Interviewer: What chemical problem does this site pose?

Designer: The target, an AB hydrolase-1 domain-containing protein from asterids, offers a strand edge flanked by largely hydrophobic helices and loops. A binder must satisfy the strand's backbone hydrogen bonds while fitting the greasy surfaces and scattered charges around it. All structures and binding effects here are computed, and none has been tested experimentally.

Interviewer: We have a target and an 84-residue minibinder.

Target: MENIQHKYVEVRGLKLHVAEIETGPAVVFLHGFPEIWYSWRHQMIALSTAGFRAIAPDYRGYGLSEMPPEPEKTTFRDLIDDLLAILDSFGIPKVFSKFTA

Starting binder: EKRKVIFILFSDDGVYVYFGSKEIYSSSDSSRKPVEFSLKQLLDLIKKLGGKNDFEIVFIFRATDDTIDLLKELAEYFFEILSQ

Modelled complex:
């Protein structure tokens, strides 16, 4: 698990965890339910060895991310909005910001 | 001009690749196995689809039979947002 960095992004009142290996073109790993970023650990390393930036966020209420106040009310829209904010925070193409305003 | 965004879905019944909303690869030929793929197969697939500099971003999902249609909808949604 060398070189896997752990970062936190404040998104709509929640501190969300992101596992990352820099640098290169971005590859984003989106875990299933009830998985967490750790499910992607081997794939992240393999892609980084090939020169790709590997990014694996934990959804709100999963892994090292904060639990929202009412986790049962989380929607897929919430997860999409979180992801877009994370990508924006990581400087992944400004085209995302044109659609998140 | 369209951005090069790729979605790769891993499920029990295979691996599916989308360029935007268009399915451009399916491994349904390996029809009866757990969702398993080697790290080499993943790298080969990404290289085949355009090399490390030919696309802006790749999304990789893990899916089950229960959620595969929903994940395909999410991939289409992200493509519209990310490709503009």
């Amino acid at each position: 698990m060398e070189n896997i960095q752990h970062k936190y992004v404040e998104v709509r009142g929640l501190k969300l965890h992101v596992a990352e290996i820099e640098t290169g073109p971005a590859v984003v790993f989106l875990h299933g339910f009830p998985e967490i970023w750790y499910s992607w650990r081997h794939q992240m390393i393999a892609l980084s060895t090939a020169g790709f930036r590997a990014i694996a966020p934990d959804y709100r209420g999963y892994g090292l991310s904060e639990m929202p106040p009412e986790p049962e009310k989380t929607t897929f829209r919430d997860l999409i909005d979180d992801l877009l904010a994370i990508l924006d925070s990581f400087g992944i193409p400004k085209v995302f910001s044109k659609f998140t305003a | 001009e369209k951005r090069k965004v790729i979605f790769i879905l891993f499920s029990d019944d295979g691996v599916y690749v989308y360029f935007g909303s268009k399915e451009i690869y399916s491994s349904s030929d390996s029809s009866r196995k757990p969702v398993e793929f080697s790290l080499k197969q993943l790298l080969d697939l990404i290289k085949k689809l355009g090399g490390k500099n030919d696309f802006e971003i790749v999304f990789i999902f893990r899916a089950t039979d229960d959620t595969i249609d929903l994940l395909k909808e999410l991939a289409e949604y992200f493509f519209e947002i990310l490709s503009q």

How do they meet?

Designer: The binder's fourth strand pairs with target A26, V28 and L30. Its first helix lies against target Q43, A46, L47 and F52, and its second against target F76, I80, L83 and L84. Substitutions are always in the binder, and each round is compared with the template, the best design so far.

Interviewer: Round one is R3K+I57M+L70R+L74Q. What do the original residues touch?

Designer: R3 has no steady partner, while I57, L70 and L74 meet target I92, F76 and I80, respectively. Predicted binding is weaker, with no reliable placement of the binder. Putting polar groups at two hydrophobic contacts may be costly.

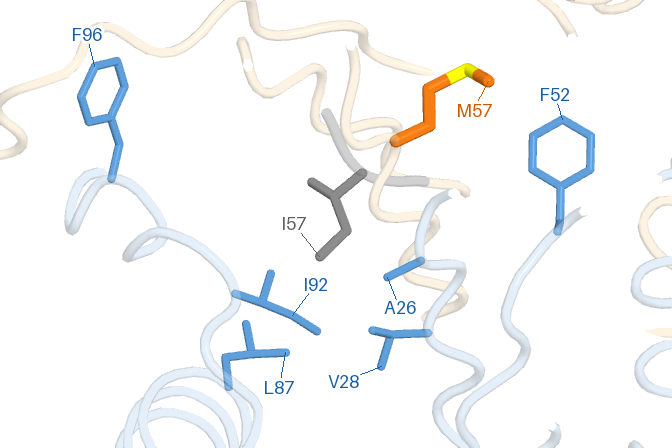
I57M near target V28, L87 and I92, with the old side chain gray, the new one orange and target residues blue. Dashes in these pictures mark polar contacts in a single prediction; the text goes by what most predictions agree on, which may be fewer bonds.

Interviewer: What about L39F+L42Y+I60V+Y77F?

Designer: L39 and L42 share target Q43, I60 covers target V27, F29 and W40, and Y77 touches target I80. The variant is predicted to bind worse, and its position is uncertain. Two new rings might crowd the first helix's interface.

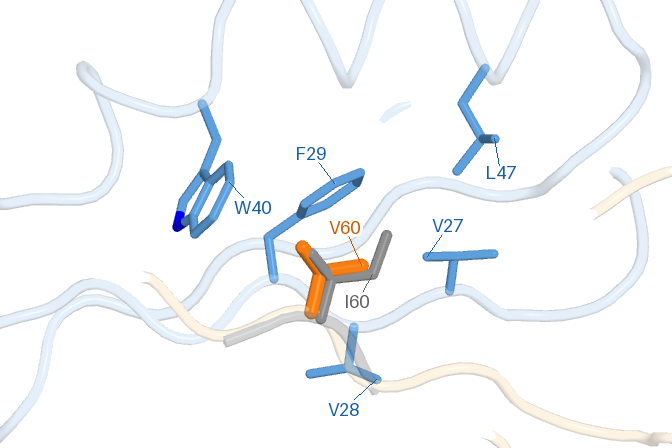
I60V beside target V27, F29 and W40.

Interviewer: Round three brings I46V+F61M.

Designer: I46 rests against target L47 and F52, and F61 against target L30. Predicted binding is weaker, without a dependable model of the complex. Both replacements are smaller, so hydrophobic coverage may suffer.

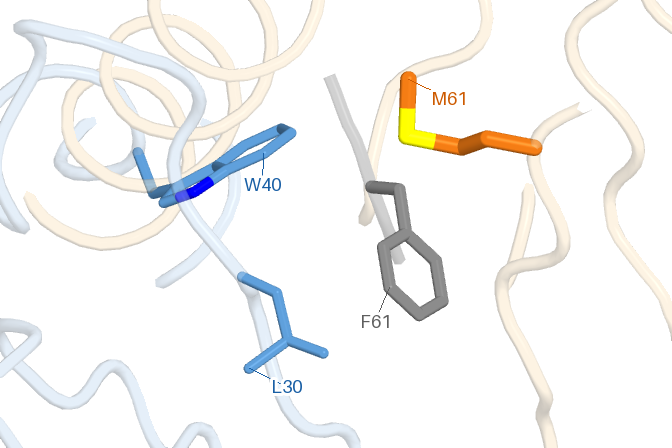
F61M near target L30 and W40, with the variant laid onto the earlier design's pose.

Interviewer: And I46T+E56Q?

Designer: I46 again gives up its place against target L47 and F52, while E56 only grazes target A26. This pair is predicted to bind worse, with no trustworthy arrangement. Threonine's hydroxyl probably suits that nonpolar patch poorly.

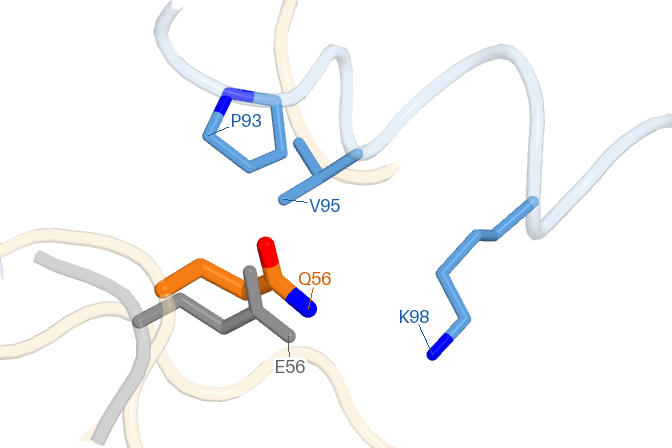
E56Q near target P93, V95 and K98.

Interviewer: What happens with P34A+I60V?

Designer: P34 sits in a loop with no lasting target contact, and I60 lies over target V27, F29 and W40. Predicted binding is weaker, and no clear pose emerges. Losing proline could loosen the loop, but contacts offer no explanation.

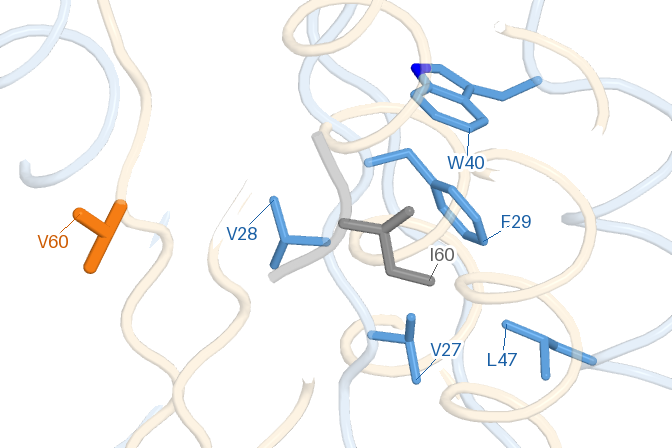
I60V near target V27, F29 and W40, with the variant overlaid on the earlier pose.

Interviewer: Round six is I60V+L70E+F78L.

Designer: Besides I60 at target V27, F29 and W40, this changes L70 at target F76, and F78 at target I80, L83 and L84. Predicted binding is stronger, making this the template. V60 keeps its backbone bonds and touches target F29 and W40, while binder I46 picks up target V27. E70 only brushes target F76, and L78 retains target L83. These sparser contacts don't explain the gain, though valine is evidently acceptable at 60 in this combination.

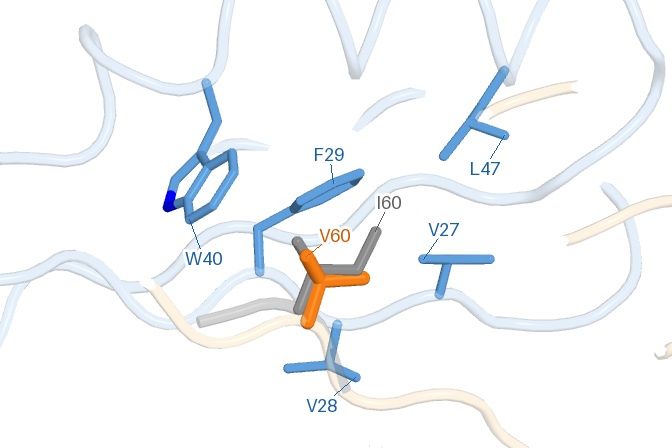
I60V among target V27, V28, F29 and W40.

Interviewer: How does R3W+I46W+F55L fare?

Designer: R3 and F55 lightly touch target P93 and F52, respectively, and I46 nestles among target V27, L47 and F52. It is predicted to bind worse, with no convincing placement. Tryptophan may be too bulky at 46, where smaller residues also accompanied losses.

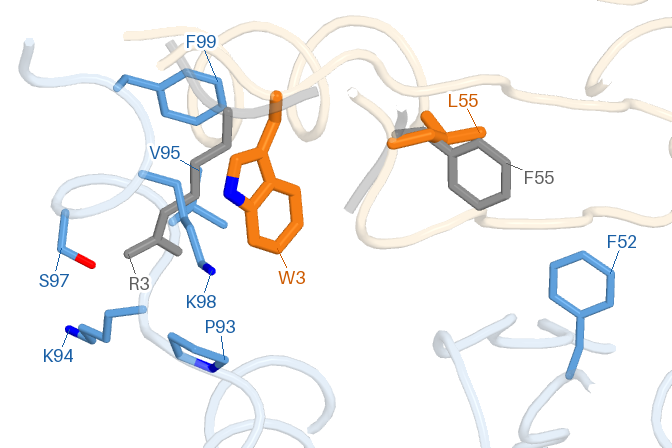
R3W and F55L with target F52, P93, K94 and V95.

Interviewer: Next is L42P+I57M+R62E.

Designer: L42 contacts target Q43, and I57 meets target V28, L87 and I92. R62 lies against target W40 and forms a salt bridge with target E35. Predicted binding is far weaker, and the pose is unresolved. Proline can disrupt a helix, and glutamate at 62 would face a like charge, so either could be responsible.

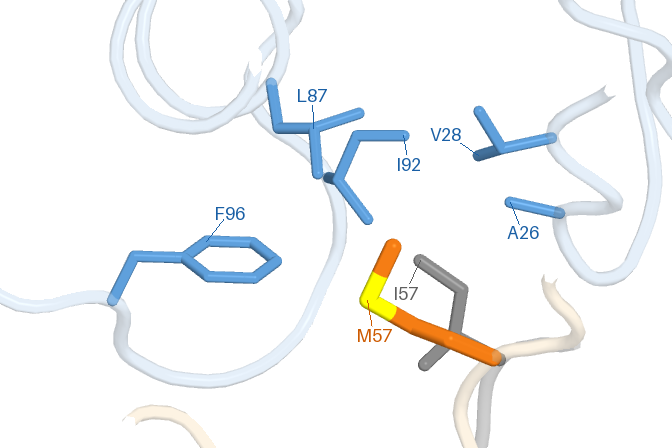
I57M near target V28, L87 and I92.

Interviewer: What of V58R+V60A?

Designer: Both valines hydrogen-bond to the target strand through their backbones. V58 also touches target V27, and V60 touches target F29 and W40. The variant is predicted to bind much worse and finds no credible position. Adding charge while removing hydrophobic bulk plausibly undermines the strand pairing.

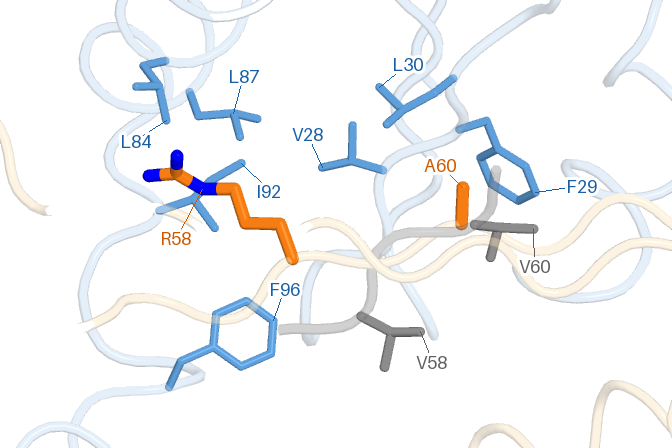
V58R and V60A around target V28, F29 and L30.

Interviewer: Round ten pairs I57M+I81T.

Designer: I57 contacts target V28, L87 and I92, and I81 touches target L84. Predicted binding is about the same, so the template stays. M57 keeps target L87 and I92, T81 keeps target L84, and binder Y77 gains a hydrogen bond to target D81. Methionine therefore seems tolerable at 57, suggesting its companions drove the earlier losses.

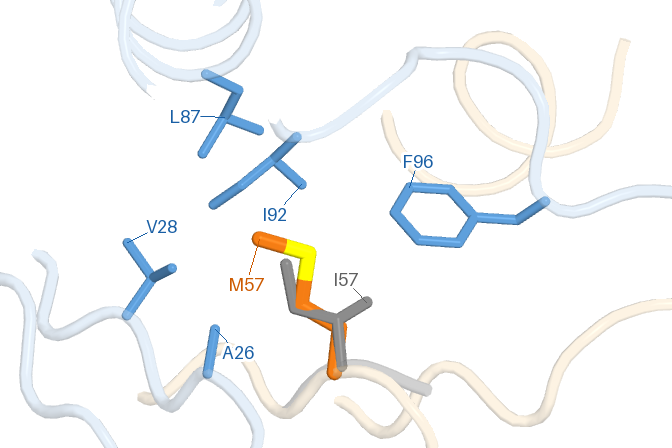
I57M with target A26, V28, L87 and I92.

Interviewer: And G50Y+F61M?

Designer: G50, in the first helix, has no steady contact, and F61 touches target L30. This design is predicted to bind better and becomes the template. Y50 reaches target P25 and F52 and hydrogen-bonds to the backbone of target A26. M61 still meets target L30, although binder R62 loses its backbone bond there. Tyrosine filling vacant space is the likely benefit, but it isn't tested alone.

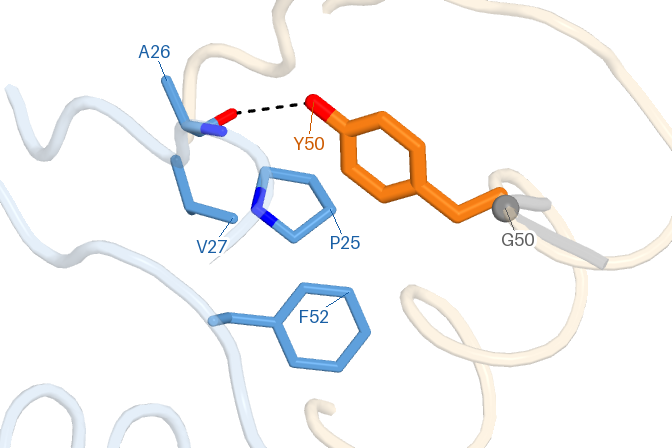
G50Y beside target P25, A26 and F52.

Interviewer: Round twelve combines R3Y+L43V+E56S+L74F.

Designer: R3 touches target P93, which E56 also skims. L43 meets target A50, and L74 meets target I80. Predicted binding is far stronger, and all four carry forward. Y3 spreads across target L87, I92 and K94, while F74 spans target F76 and I80. V43 contacts target A46 and L47, and S56 makes only glancing contacts. The two rings probably bury more nonpolar surface, though the credit is shared.

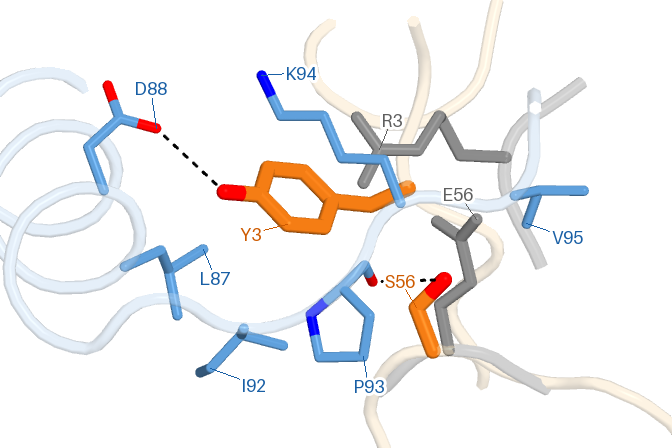
R3Y and E56S near target L87, I92 and K94, with the old binder laid onto the new pose.

Interviewer: Then comes V60A+R62F+L82I.

Designer: V60 covers target F29 and W40, R62 pairs with target E35, and L82 touches target L84 and L87. The result is predicted to bind worse. A60 loses target W40, F62 touches that tryptophan but cannot form the salt bridge, and I82 loses target L87. Each loss could contribute.

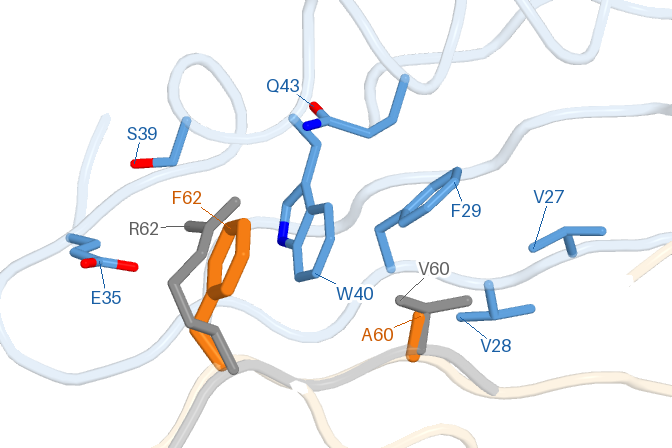
V60A and R62F near target F29, E35 and W40.

Interviewer: What about E1Q+K2R, at the binder's amino terminus?

Designer: E1 rests against target F96, and K2 makes a backbone hydrogen bond with target V95. Predicted binding is stronger, so both join the template. Q1 touches target K94 as well as F96, and R2 preserves the backbone bond. The extra contact may help, but explains little by itself.

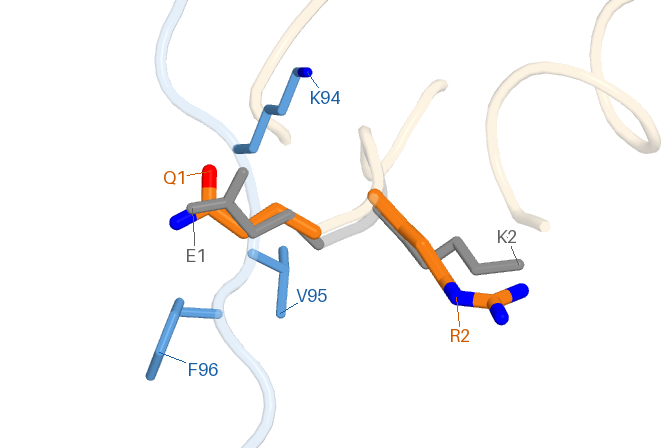
E1Q and K2R alongside target K94, V95 and F96.

Interviewer: Round fifteen is R2K+I81L.

Designer: R2 has that bond to target V95, and I81 now lies against target R77 and I80. The pair is predicted to bind far worse. K2 keeps the bond, but L81 has no steady contact, the binder shifts, and its Y50 loses the bond to target A26. Leucine's different branching may fit poorly, although lysine's role can't be separated.

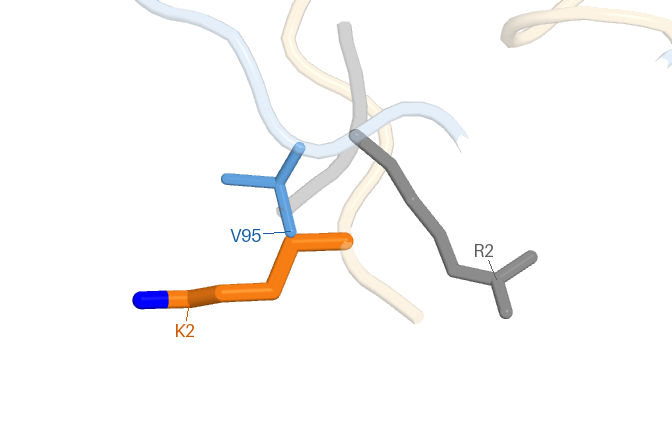
R2K beside target V95.

Interviewer: How about Y3R+Y50F?

Designer: Y3 contacts target L87, I92, P93 and K94 and hydrogen-bonds to target D88. Y50 touches target P25 and F52 and bonds to target A26. Predicted binding is much weaker. R3 keeps target I92 and bonds to the backbone of target P93, but binder R2 loses its bond to target V95. F50 preserves the ring contacts without the hydrogen bond. The tyrosines seem valuable for combining a broad face with a hydroxyl, though their shares are unknown.

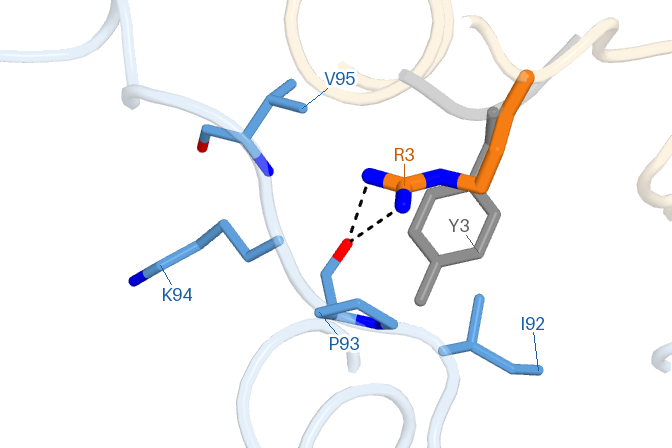
Y3R near target I92, P93 and K94, with the old binder placed on the new pose.

Interviewer: What does S27N+I81R do?

Designer: S27 has no steady target partner, while I81 touches target R77 and I80. The design is predicted to bind better and takes over as template. N27 still makes no lasting contact. R81 lies along target I80 and L84 and forms a salt bridge with target D81. That pairing probably outweighs repulsion from nearby target R77, though N27 could act indirectly.

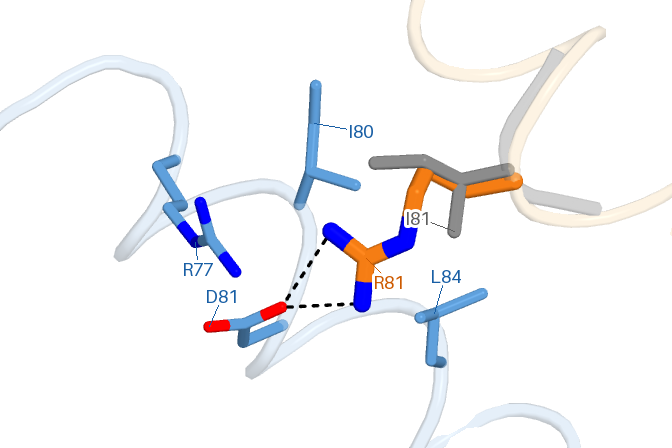
I81R among target R77, I80, D81 and L84.

Interviewer: And R62V+R81W?

Designer: These arginines form salt bridges with target E35 and D81, respectively. Predicted binding is far weaker. V62 still touches target W40, and W81 meets target R77 and I80, but both bridges vanish. Hydrophobic contact apparently cannot make up for losing the two together.

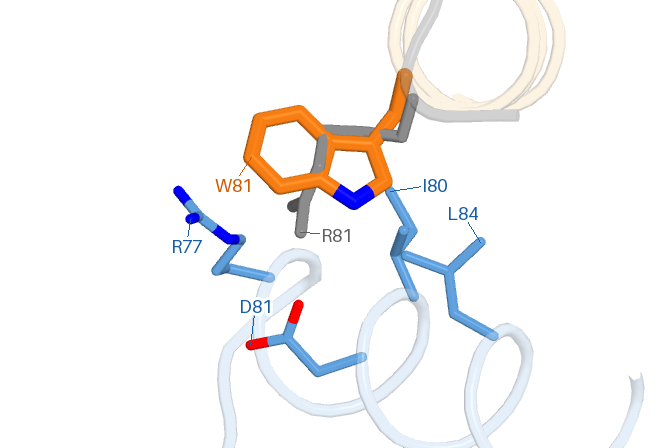
R81W among target R77, I80, D81 and L84.

Interviewer: Which design comes out best overall?

Designer: The round seventeen template, which has a confidently modeled interface and is predicted to bind far better than the start.

Its sequence: QRYKVIFILFSDDGVYVYFGSKEIYSNSDSSRKPVEFSLKQLVDLIKKLYGKNDFSIVFVMRATDDTIDELKEFAEYLFERLSQ

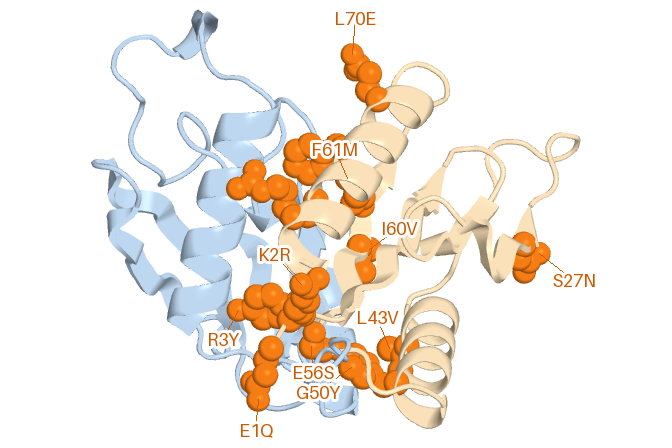
The whole final complex, with the target pale blue, the binder pale orange and side chains that differ from the start as orange spheres.

Interviewer: So what does this target want from a binder?

Designer: The predictions favor a paired strand with hydrophobic side chains from binder 57 to 61, including valines at 58 and 60 that bond through their backbones to target A26, V28 and L30. Around it, they favor isoleucine at 46 against target V27, L47 and F52, and phenylalanine at 74 against target F76 and I80. Tyrosines at 3 and 50 supply both ring contacts and hydrogen bonds, while arginines at 62 and 81 answer target E35 and D81.

Most substitutions come in groups, so the cautions are inferences. The predictions argue against resizing 46, putting proline in the first helix, placing charge at 58, shrinking 60 to alanine, or giving up the two tyrosines or the salt bridges.